# A nanobody against a response regulator receiver domain

The starting design is a nanobody modelled against a helical face and nearby loops of a Bacillales response regulator receiver domain. Every structure and binding outcome here comes from computation rather than experiment.

Target: MIVEDDRKIAGYLYDFIEKYGYDVLTVDNFENLMDSFRAFRPDLVLLDINLPSFDGFYWCRQIRLESICPVIFISARTGEMDQVMALENGGDDFITKPFHPDVVMAKIRSQVRRAYGEYAVAHQERILQEEGTA

Starting nanobody: QVQLAETGGGLVQPGGARTLSCAASESLLGNYALGWYRQAPGKPRELVAEIFRAGWAYYGDSLKGRFTISRDNAANTVNLQMNNLAPEDTALYYCNADYFTGFDSVDYWGQGTQVTVSS

Predicted complex (target, then binder):
Amino acid sequence: MIVEDDRKIAGYLYDFIEKYGYDVLTVDNFENLMDSFRAFRPDLVLLDINLPSFDGFYWCRQIRLESICPVIFISARTGEMDQVMALENGGDDFITKPFHPDVVMAKIRSQVRRAYGEYAVAHQERILQEEGTA
Amino acid sequence: QVQLAETGGGLVQPGGARTLSCAASESLLGNYALGWYRQAPGKPRELVAEIFRAGWAYYGDSLKGRFTISRDNAANTVNLQMNNLAPEDTALYYCNADYFTGFDSVDYWGQGTQVTVSS
């Protein structure tokens, strides 16, 4: 699940992550993100800190009331205080803007493996083999 | 370098419908967002709709759900279906292709096609 109010960044993330075989939702309602979270039931959330109405730290706290789903923050800053705030609000990792797509995918794969184990990785590899990719 | 050519503009009666089409000169199977913008006389250019490579679509706030964007990556085209047109929809409609990676942004624009809704 992608929570990002800049449609260009959200669309780029959508396209890139979908390309690697993930099921992706881009949130369009920033007033009540939890409706989208409950409906989509994501295995991972990419969460921008700077959002309309409530920030990403607020939404991470709301997610943590119901779920241990991995949350990776997206930040325009790399300051040590921003990283501390991410961890204190229940975040699992962060990505800085501007971001490199390989870093995004590495962090997603790492969090998926840590949270759900080798089944997610093995399932992805099995799907690729069944589609005849050499 | 991408060249964009819009078609489908013209005069339309109120409540009518029209489909705009935009053809790209080269393959847009990459990370291009394709979209439509419009500009009425004396007004700033505004986003009408945008569609990303994998099919996620975004619509401008003023459209009231009357417009639908679609893309055909194999044909290198983007279409805008416009329904229930009103005089306030009169504008020059531009096709846009935008390559955005978080590092770079490169925009390509068509010349525009005029849509005029009679009052």
């Amino acid at each position: 699940m992608i929570v990002e109010d800049d449609r260009k960044i959200a669309g780029y993330l959508y396209d890139f992550i979908e390309k690697y075989g993930y099921d992706v939702l881009t949130v369009d309602n920033f007033e009540n993100l939890m409706d989208s979270f409950r409906a989509f039931r994501p295995d991972l959330v990419l969460l921008d800190i700077n959002l309309p109405s409530f920030d990403g730290f607020y939404w991470c706290r709301q997610i943590r009331l119901e779920s241990i789903c991995p949350v990776i923050f997206i930040s325009a800053r790399t300051g040590e205080m921003d990283q501390v705030m991410a961890l204190e609000n229940g975040g699992d990792d962060f990505i800085t803007k501007p971001f490199h797509p390989d870093v995004v995918m590495a962090k997603i794969r790492s969090q998926v493996r840590r949270a759900y184990g080798e089944y997610a990785v093995a399932h992805q590899e099995r799907i690729l083999q069944e589609e005849g990719t050499a | 370098q991408v060249q964009l050519a819009e078609t489908g503009g013209g005069l339309v009666q109120p409540g009518g419908a029209r489909t705009l089409s935009c053809a790209a000169s080269e393959s847009l199977l990459g990370n291009y967002a394709l979209g439509w913008y419009r500009q009425a006389p004396g007004k700033p250019r505004e986003l009408v709709a945008e569609i990303f490579r994998a099919g996620w679509a975004y619509y401008g706030d003023s459209l009231k759900g009357r417009f639908t964007i679609s893309r055909d990556n194999a044909a290198n085209t983007v279409n805008l279906q416009m329904n229930n047109l009103a005089p306030e929809d009169t504008a020059l409609y531009y096709c846009n292709a935008d390559y955005f990676t978080g590092f770079d942004s490169v925009d390509y624009w068509g010349q525009g096609t005029q849509v005029t809704v009679s009052s």

Numbering runs sequentially along each chain. The nanobody's Y37, L47 and Y58 meet target R7, and its E50 and D98 form salt bridges with target K8 (E50 also with R7). CDR2 residues 52 to 56 cover the helix around target G11, Y14 and D15. In CDR3, F100 lies against target K8, I9 and Y12, and F103 against the target's P98 loop.

All substitutions are in the nanobody. Each design is compared with the parent, the best design so far.

## CDR2 and CDR3 across the target face

Problem 1. Would A54->N, N96->Y and F103->S tighten or loosen the predicted grip?

Solution. Loosen it. No reliable pose emerges. A54 sits against target Y14, D15 and E18, and F103 against the P98 loop; polar replacements may suit these packing sites poorly.

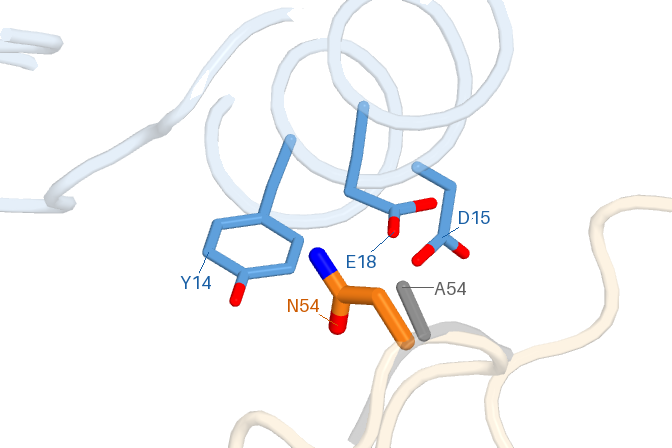
A54->N is overlaid on the parent's pose near Y14, D15 and E18, with the old side chain gray, the new orange and target residues blue. Throughout, dashed lines are the polar contacts of just the one model drawn; only those that persist from model to model count as bonds in the text.

Problem 2. Does W56->L sacrifice predicted binding strength?

Solution. No, it improves, and this design becomes the parent. Tryptophan spans target A10, G11, Y14 and T26, while leucine keeps only Y14, and nanobody D98 stops packing against target K8. Lost contacts do not explain a gain, but the smaller hydrophobe may fit more easily.

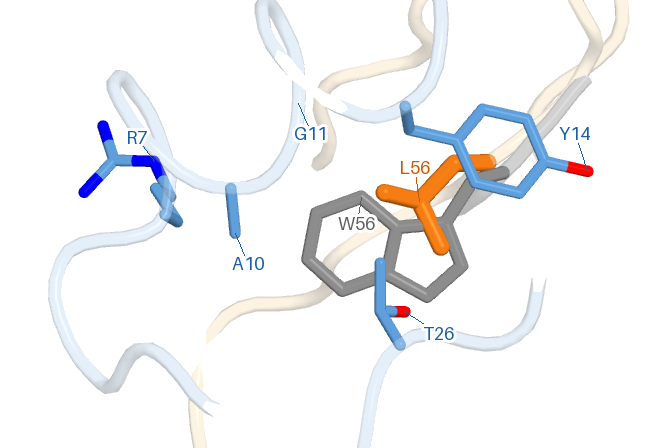
W56->L is shown beside target A10, G11, Y14 and T26.

Problem 3. With Y58->K, Y99->F and G102->R, is the predicted binder stronger or weaker?

Solution. Much weaker, with no dependable pose. Y58 rests on target R7, whereas positions 99 and 102 only graze the target. Two added positive charges may be unwelcome on a face bearing R7, K8 and K97.

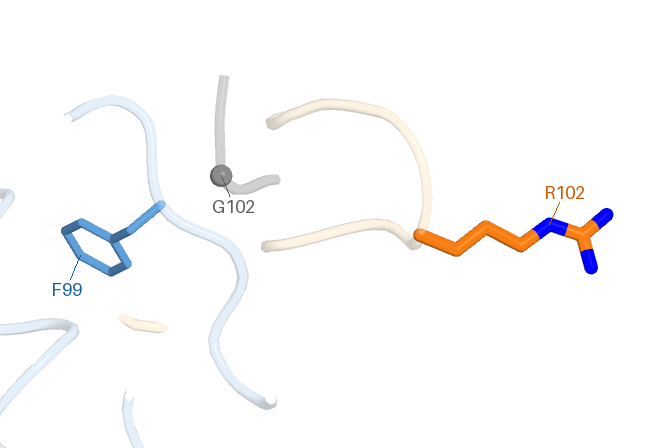
G102->R is overlaid on the parent's pose near target F99.

Problem 4. True or false: L56->K, Y58->T and F100->E would favor predicted binding.

Solution. False; they strongly disfavor it, leaving the pose uncertain. Side chains that cover target Y14, R7 and Y12, respectively, all become polar or charged, probably costing hydrophobic packing.

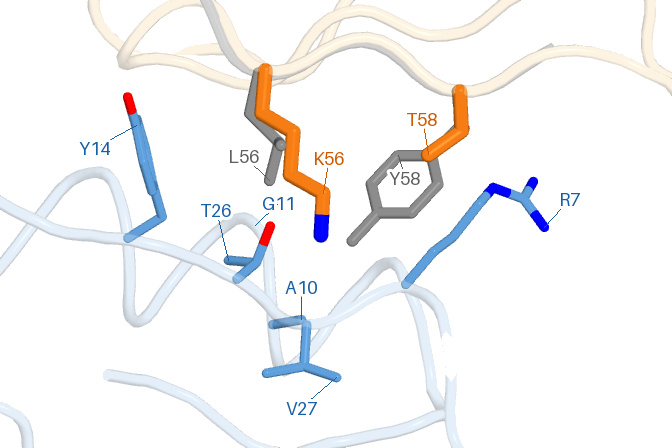
L56->K and Y58->T are overlaid on the parent's pose near target R7, Y14 and T26.

Problem 5. Would L34->M and G102->F tighten or loosen the modelled grip?

Solution. Neither, likely, so the parent stays. CDR1 position 34 makes no lasting contact either way. F102 reaches target I9, K97, P98 and F99, and nanobody T101 gains target Y12, yet the added packing brings no clear benefit.

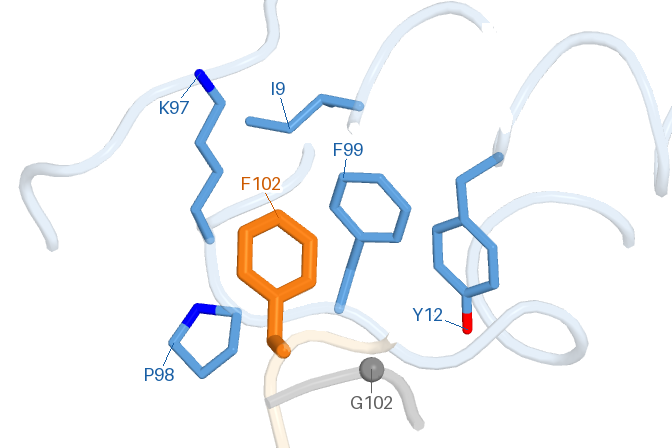
G102->F is shown with target I9, K97, P98 and F99.

## The charged patch and its surroundings

Problem 6. Does S105->D sacrifice predicted binding strength?

Solution. Yes. The aspartate gives this previously unengaged CDR3 position a salt bridge to target K8, and nanobody N31 gains target Y12. However, the nanobody's E50 and D98 already pair with K8, so a third acid may crowd in too much negative charge.

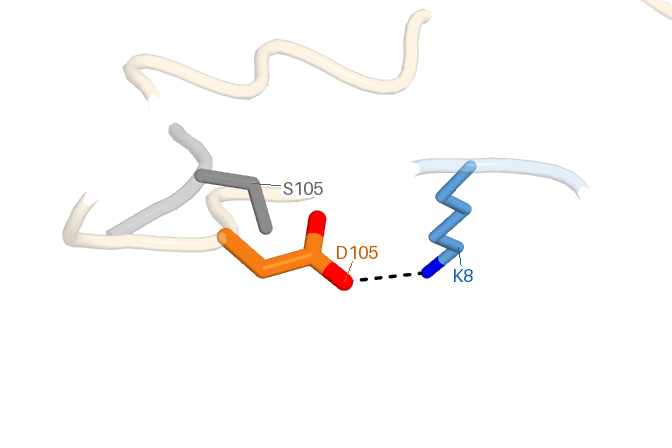
S105->D is shown beside target K8.

Problem 7. Is the E50->A, Y58->T variant a stronger or weaker predicted binder?

Solution. Far weaker, and no convincing pose is found. It removes salt bridges to target R7 and K8 along with the ring against R7; either loss could be responsible.

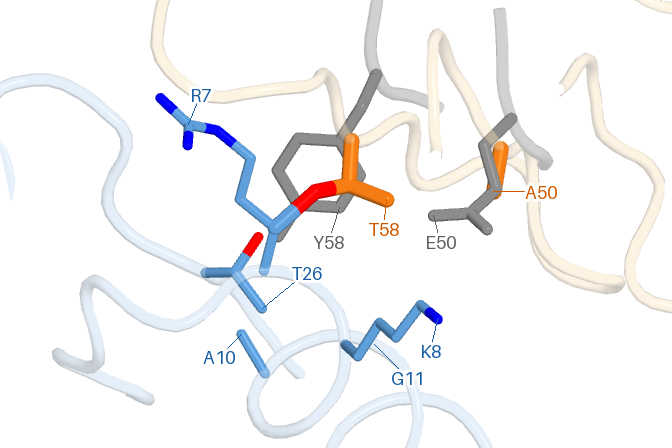
Y58->T and E50->A are shown near target R7 and K8.

Problem 8. True or false: F52->N, R53->K and F103->Y would favor modelled binding.

Solution. False; they greatly disfavor it, and the model cannot place the nanobody reliably. Losing the F52 ring over target G11 and Y12 is the biggest chemical change, though the subtler ones beside target D15 and P98 may also matter.

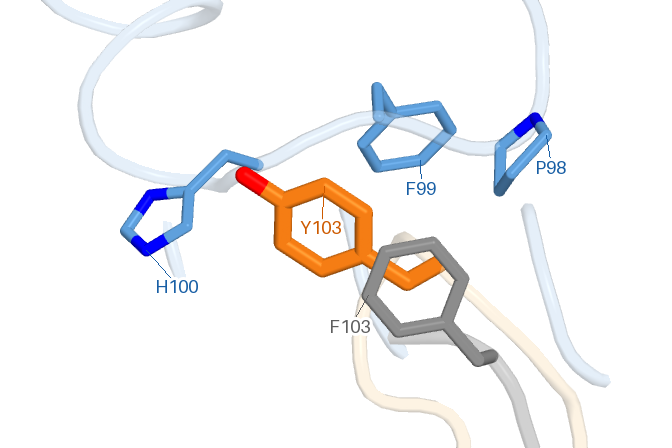
F103->Y is shown near target P98, F99 and H100.

Problem 9. Would L56->F, Y99->D and F103->V tighten or loosen the predicted grip?

Solution. Loosen it sharply, with no trustworthy pose. Bulk returns beside target Y14, an acid appears near Y12, and the ring on P98 disappears. Their effects cannot be separated.

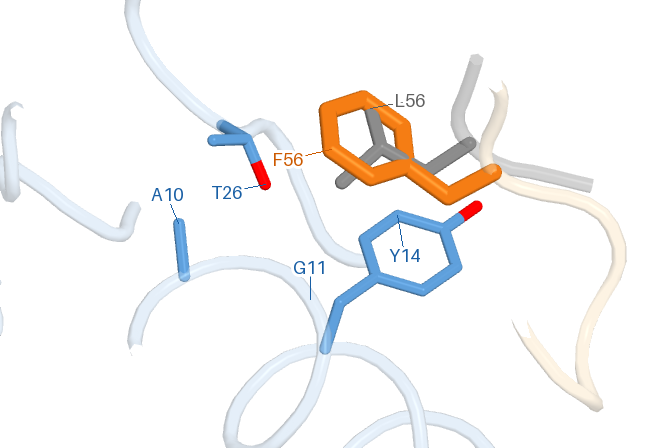
L56->F is shown near target A10, G11, Y14 and T26.

Problem 10. Do D98->N and S105->D sacrifice predicted binding strength?

Solution. No, it improves, and both enter the parent. N98 packs against target K8, giving up the aspartate's salt bridge and backbone hydrogen bond to target Y12. D105 now pairs with K8, while E50 lets go of it. Since S105->D alone hurts, neutralizing position 98 plausibly relieves crowding among the acids.

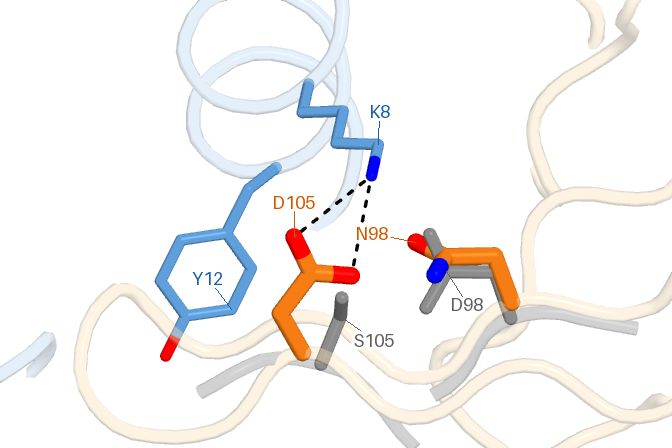
D98->N and S105->D are shown with target K8 and Y12.

## The aromatic patch and the helix

Problem 11. With F100->W, G102->F and V106->T, is the predicted binder stronger or weaker?

Solution. Stronger, making this the parent. W100 keeps target K8, I9 and Y12, F102 covers I9 and K97 to F99, and position 106 stays unengaged. N98 gains a hydrogen bond to K8, while F103 loses target F99 and D105 stops packing on K8. Larger rings may fill this largely hydrophobic patch better, but design 5 cautions against crediting F102 alone.

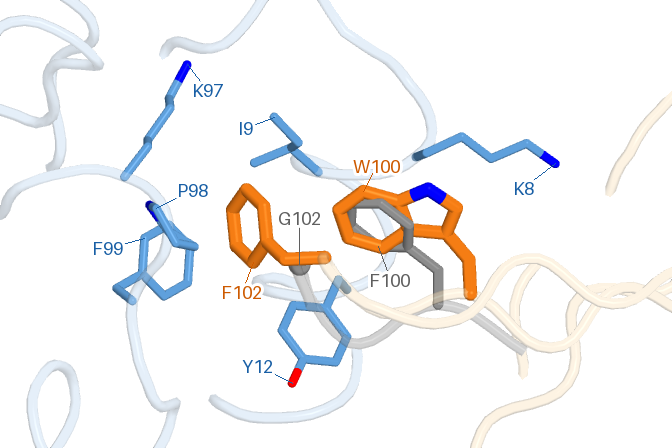
F100->W and G102->F are shown against target K8, I9, Y12 and K97 to F99.

Problem 12. True or false: R53->P and L56->W would favor predicted binding.

Solution. False; they strongly disfavor it. Proline lacks an amide hydrogen, and the backbone hydrogen bond to target D15 gives way to packing. W56 adds target R7, A10 and G11, but, as design 2 suggests, its wider footprint need not help.

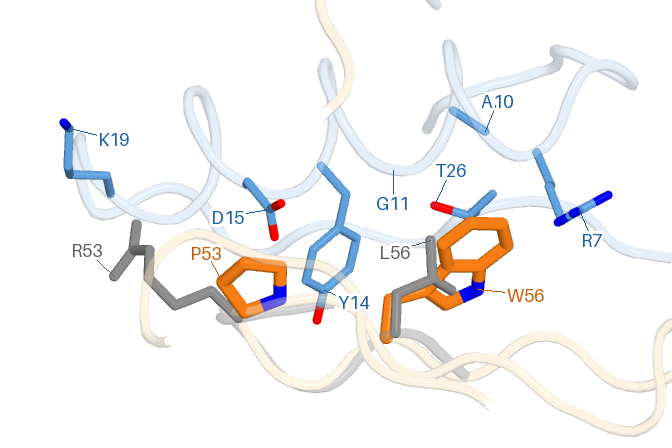
L56->W and R53->P are shown near target R7, Y14 and D15.

Problem 13. Would R53->S, W100->E and F103->Y tighten or loosen the modelled grip?

Solution. Loosen it greatly. S53 keeps the backbone bond to target D15 and adds another hydrogen bond. But E100 and Y103 merely brush target Y12 and P98, and F102 trades target K97 for Y12. Lost aromatic packing is the likely cost.

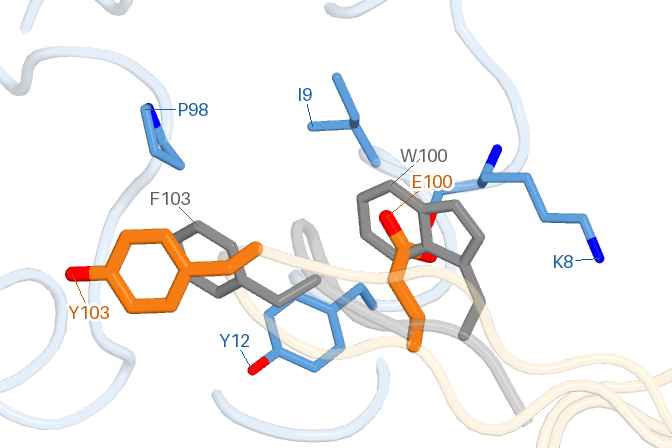
W100->E and F103->Y are shown near target K8, I9, Y12 and P98.

Problem 14. Do R53->Y, G55->D and Y58->E sacrifice predicted binding strength?

Solution. Yes, heavily, and the pose becomes uncertain. CDR2 loses a flexible glycine beside target Y14, an arginine beside D15 and the ring on R7. Offering R7 an opposite charge does not rescue the combination.

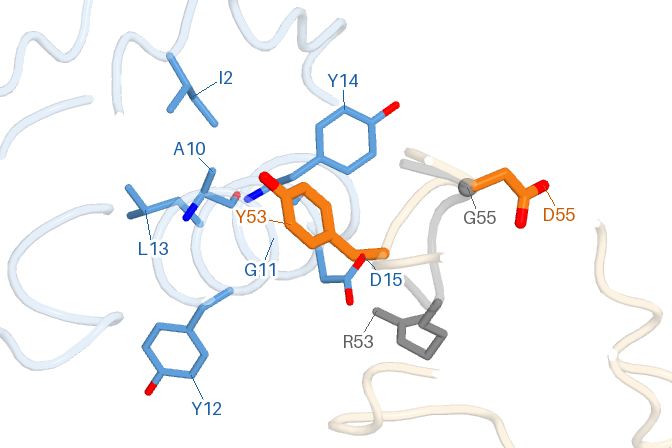
R53->Y and G55->D are overlaid on the parent's pose near target Y14 and D15.

Problem 15. Is the N31->L, Y58->H variant a stronger or weaker predicted binder?

Solution. Much weaker. In CDR1, L31 packs against target Y12 where asparagine only skims D15. H58 still meets target R7, and E50 gains packing there. These contacts leave the drop unexplained.

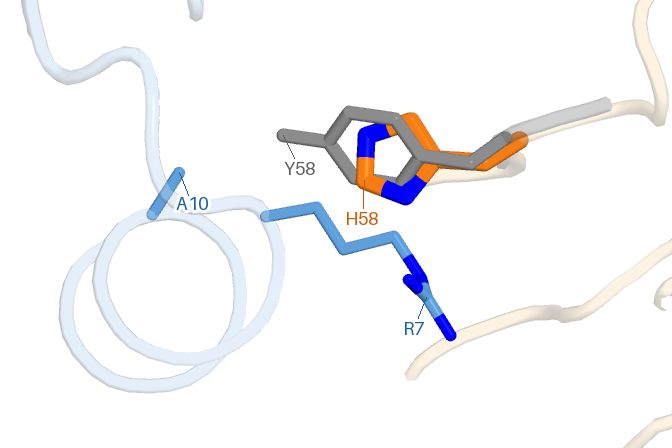
Y58->H is shown beside target R7 and A10.

Problem 16. True or false: E50->G, L56->V and T101->I would favor predicted binding.

Solution. False; they sharply disfavor it, giving no credible pose. Glycine cannot form the salt bridge to target R7, and valine may fall short of Y14 and T26. T101 has no regular contact to lose.

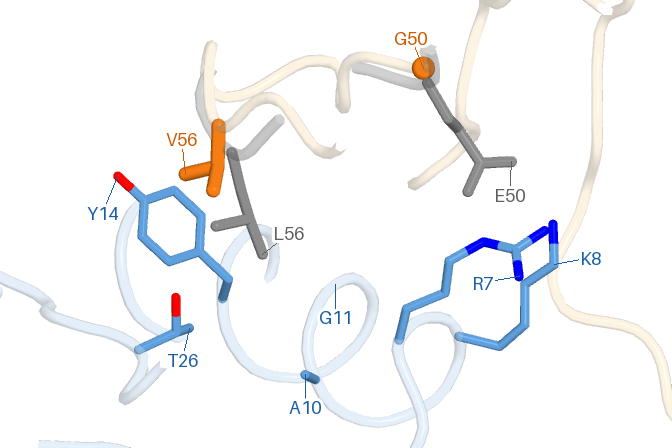
L56->V and E50->G are overlaid on the parent's pose near target R7, Y14 and T26.

Problem 17. Would A54->T and F102->I tighten or loosen the predicted grip?

Solution. Loosen it considerably, without a dependable pose. Branched threonine may crowd target Y14, D15 and E18, while isoleucine may not reproduce the ring's coverage of I9 and the P98 loop.

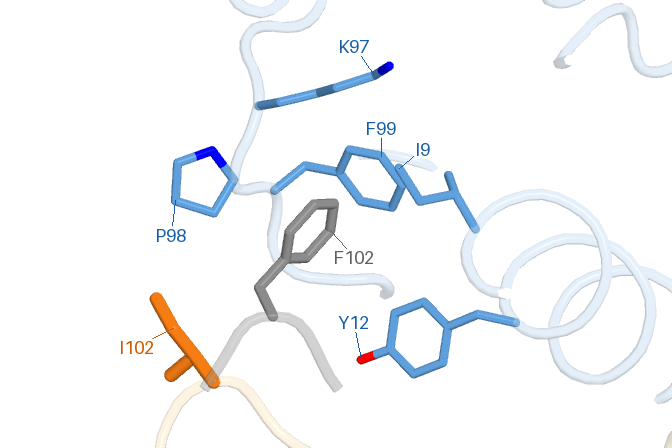
F102->I is overlaid on the parent's pose near target I9, K97, P98 and F99.

## What this target wants

Design 11 is the best overall, carrying W56->L, D98->N, F100->W, G102->F, S105->D and V106->T. Its modelled interface is confident, and it is predicted to bind far better than the start.

Final nanobody: QVQLAETGGGLVQPGGARTLSCAASESLLGNYALGWYRQAPGKPRELVAEIFRAGLAYYGDSLKGRFTISRDNAANTVNLQMNNLAPEDTALYYCNANYWTFFDDTDYWGQGTQVTVSS

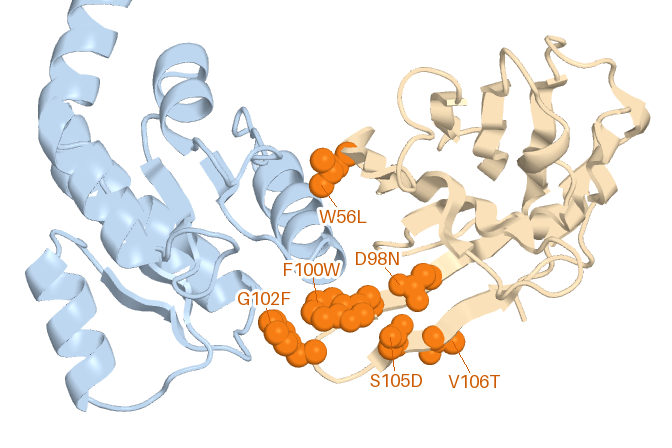
The final complex shows the target in pale blue, the nanobody in pale orange and substituted side chains as orange spheres.

Around target R7, the predictions favor keeping the nanobody's acidic E50 and aromatic Y58, supported by Y37 and L47, with framework K64 pairing with target D28. Near target K8, they favor neutral N98 alongside D105, although D105 is not among the final model's firm contacts.

Along the helix, they favor F52 over target G11, a backbone at 53 that can hydrogen-bond to D15, small A54, and leucine rather than tryptophan at 56. Across target I9, Y12 and the P98 loop, they favor the rings of W100, F102 and F103.

They discourage a third acid near K8, charge in place of packing side chains, and replacing E50 or Y58, though most such changes are tested only in combination. Extra contacts alone do not ensure stronger predicted binding.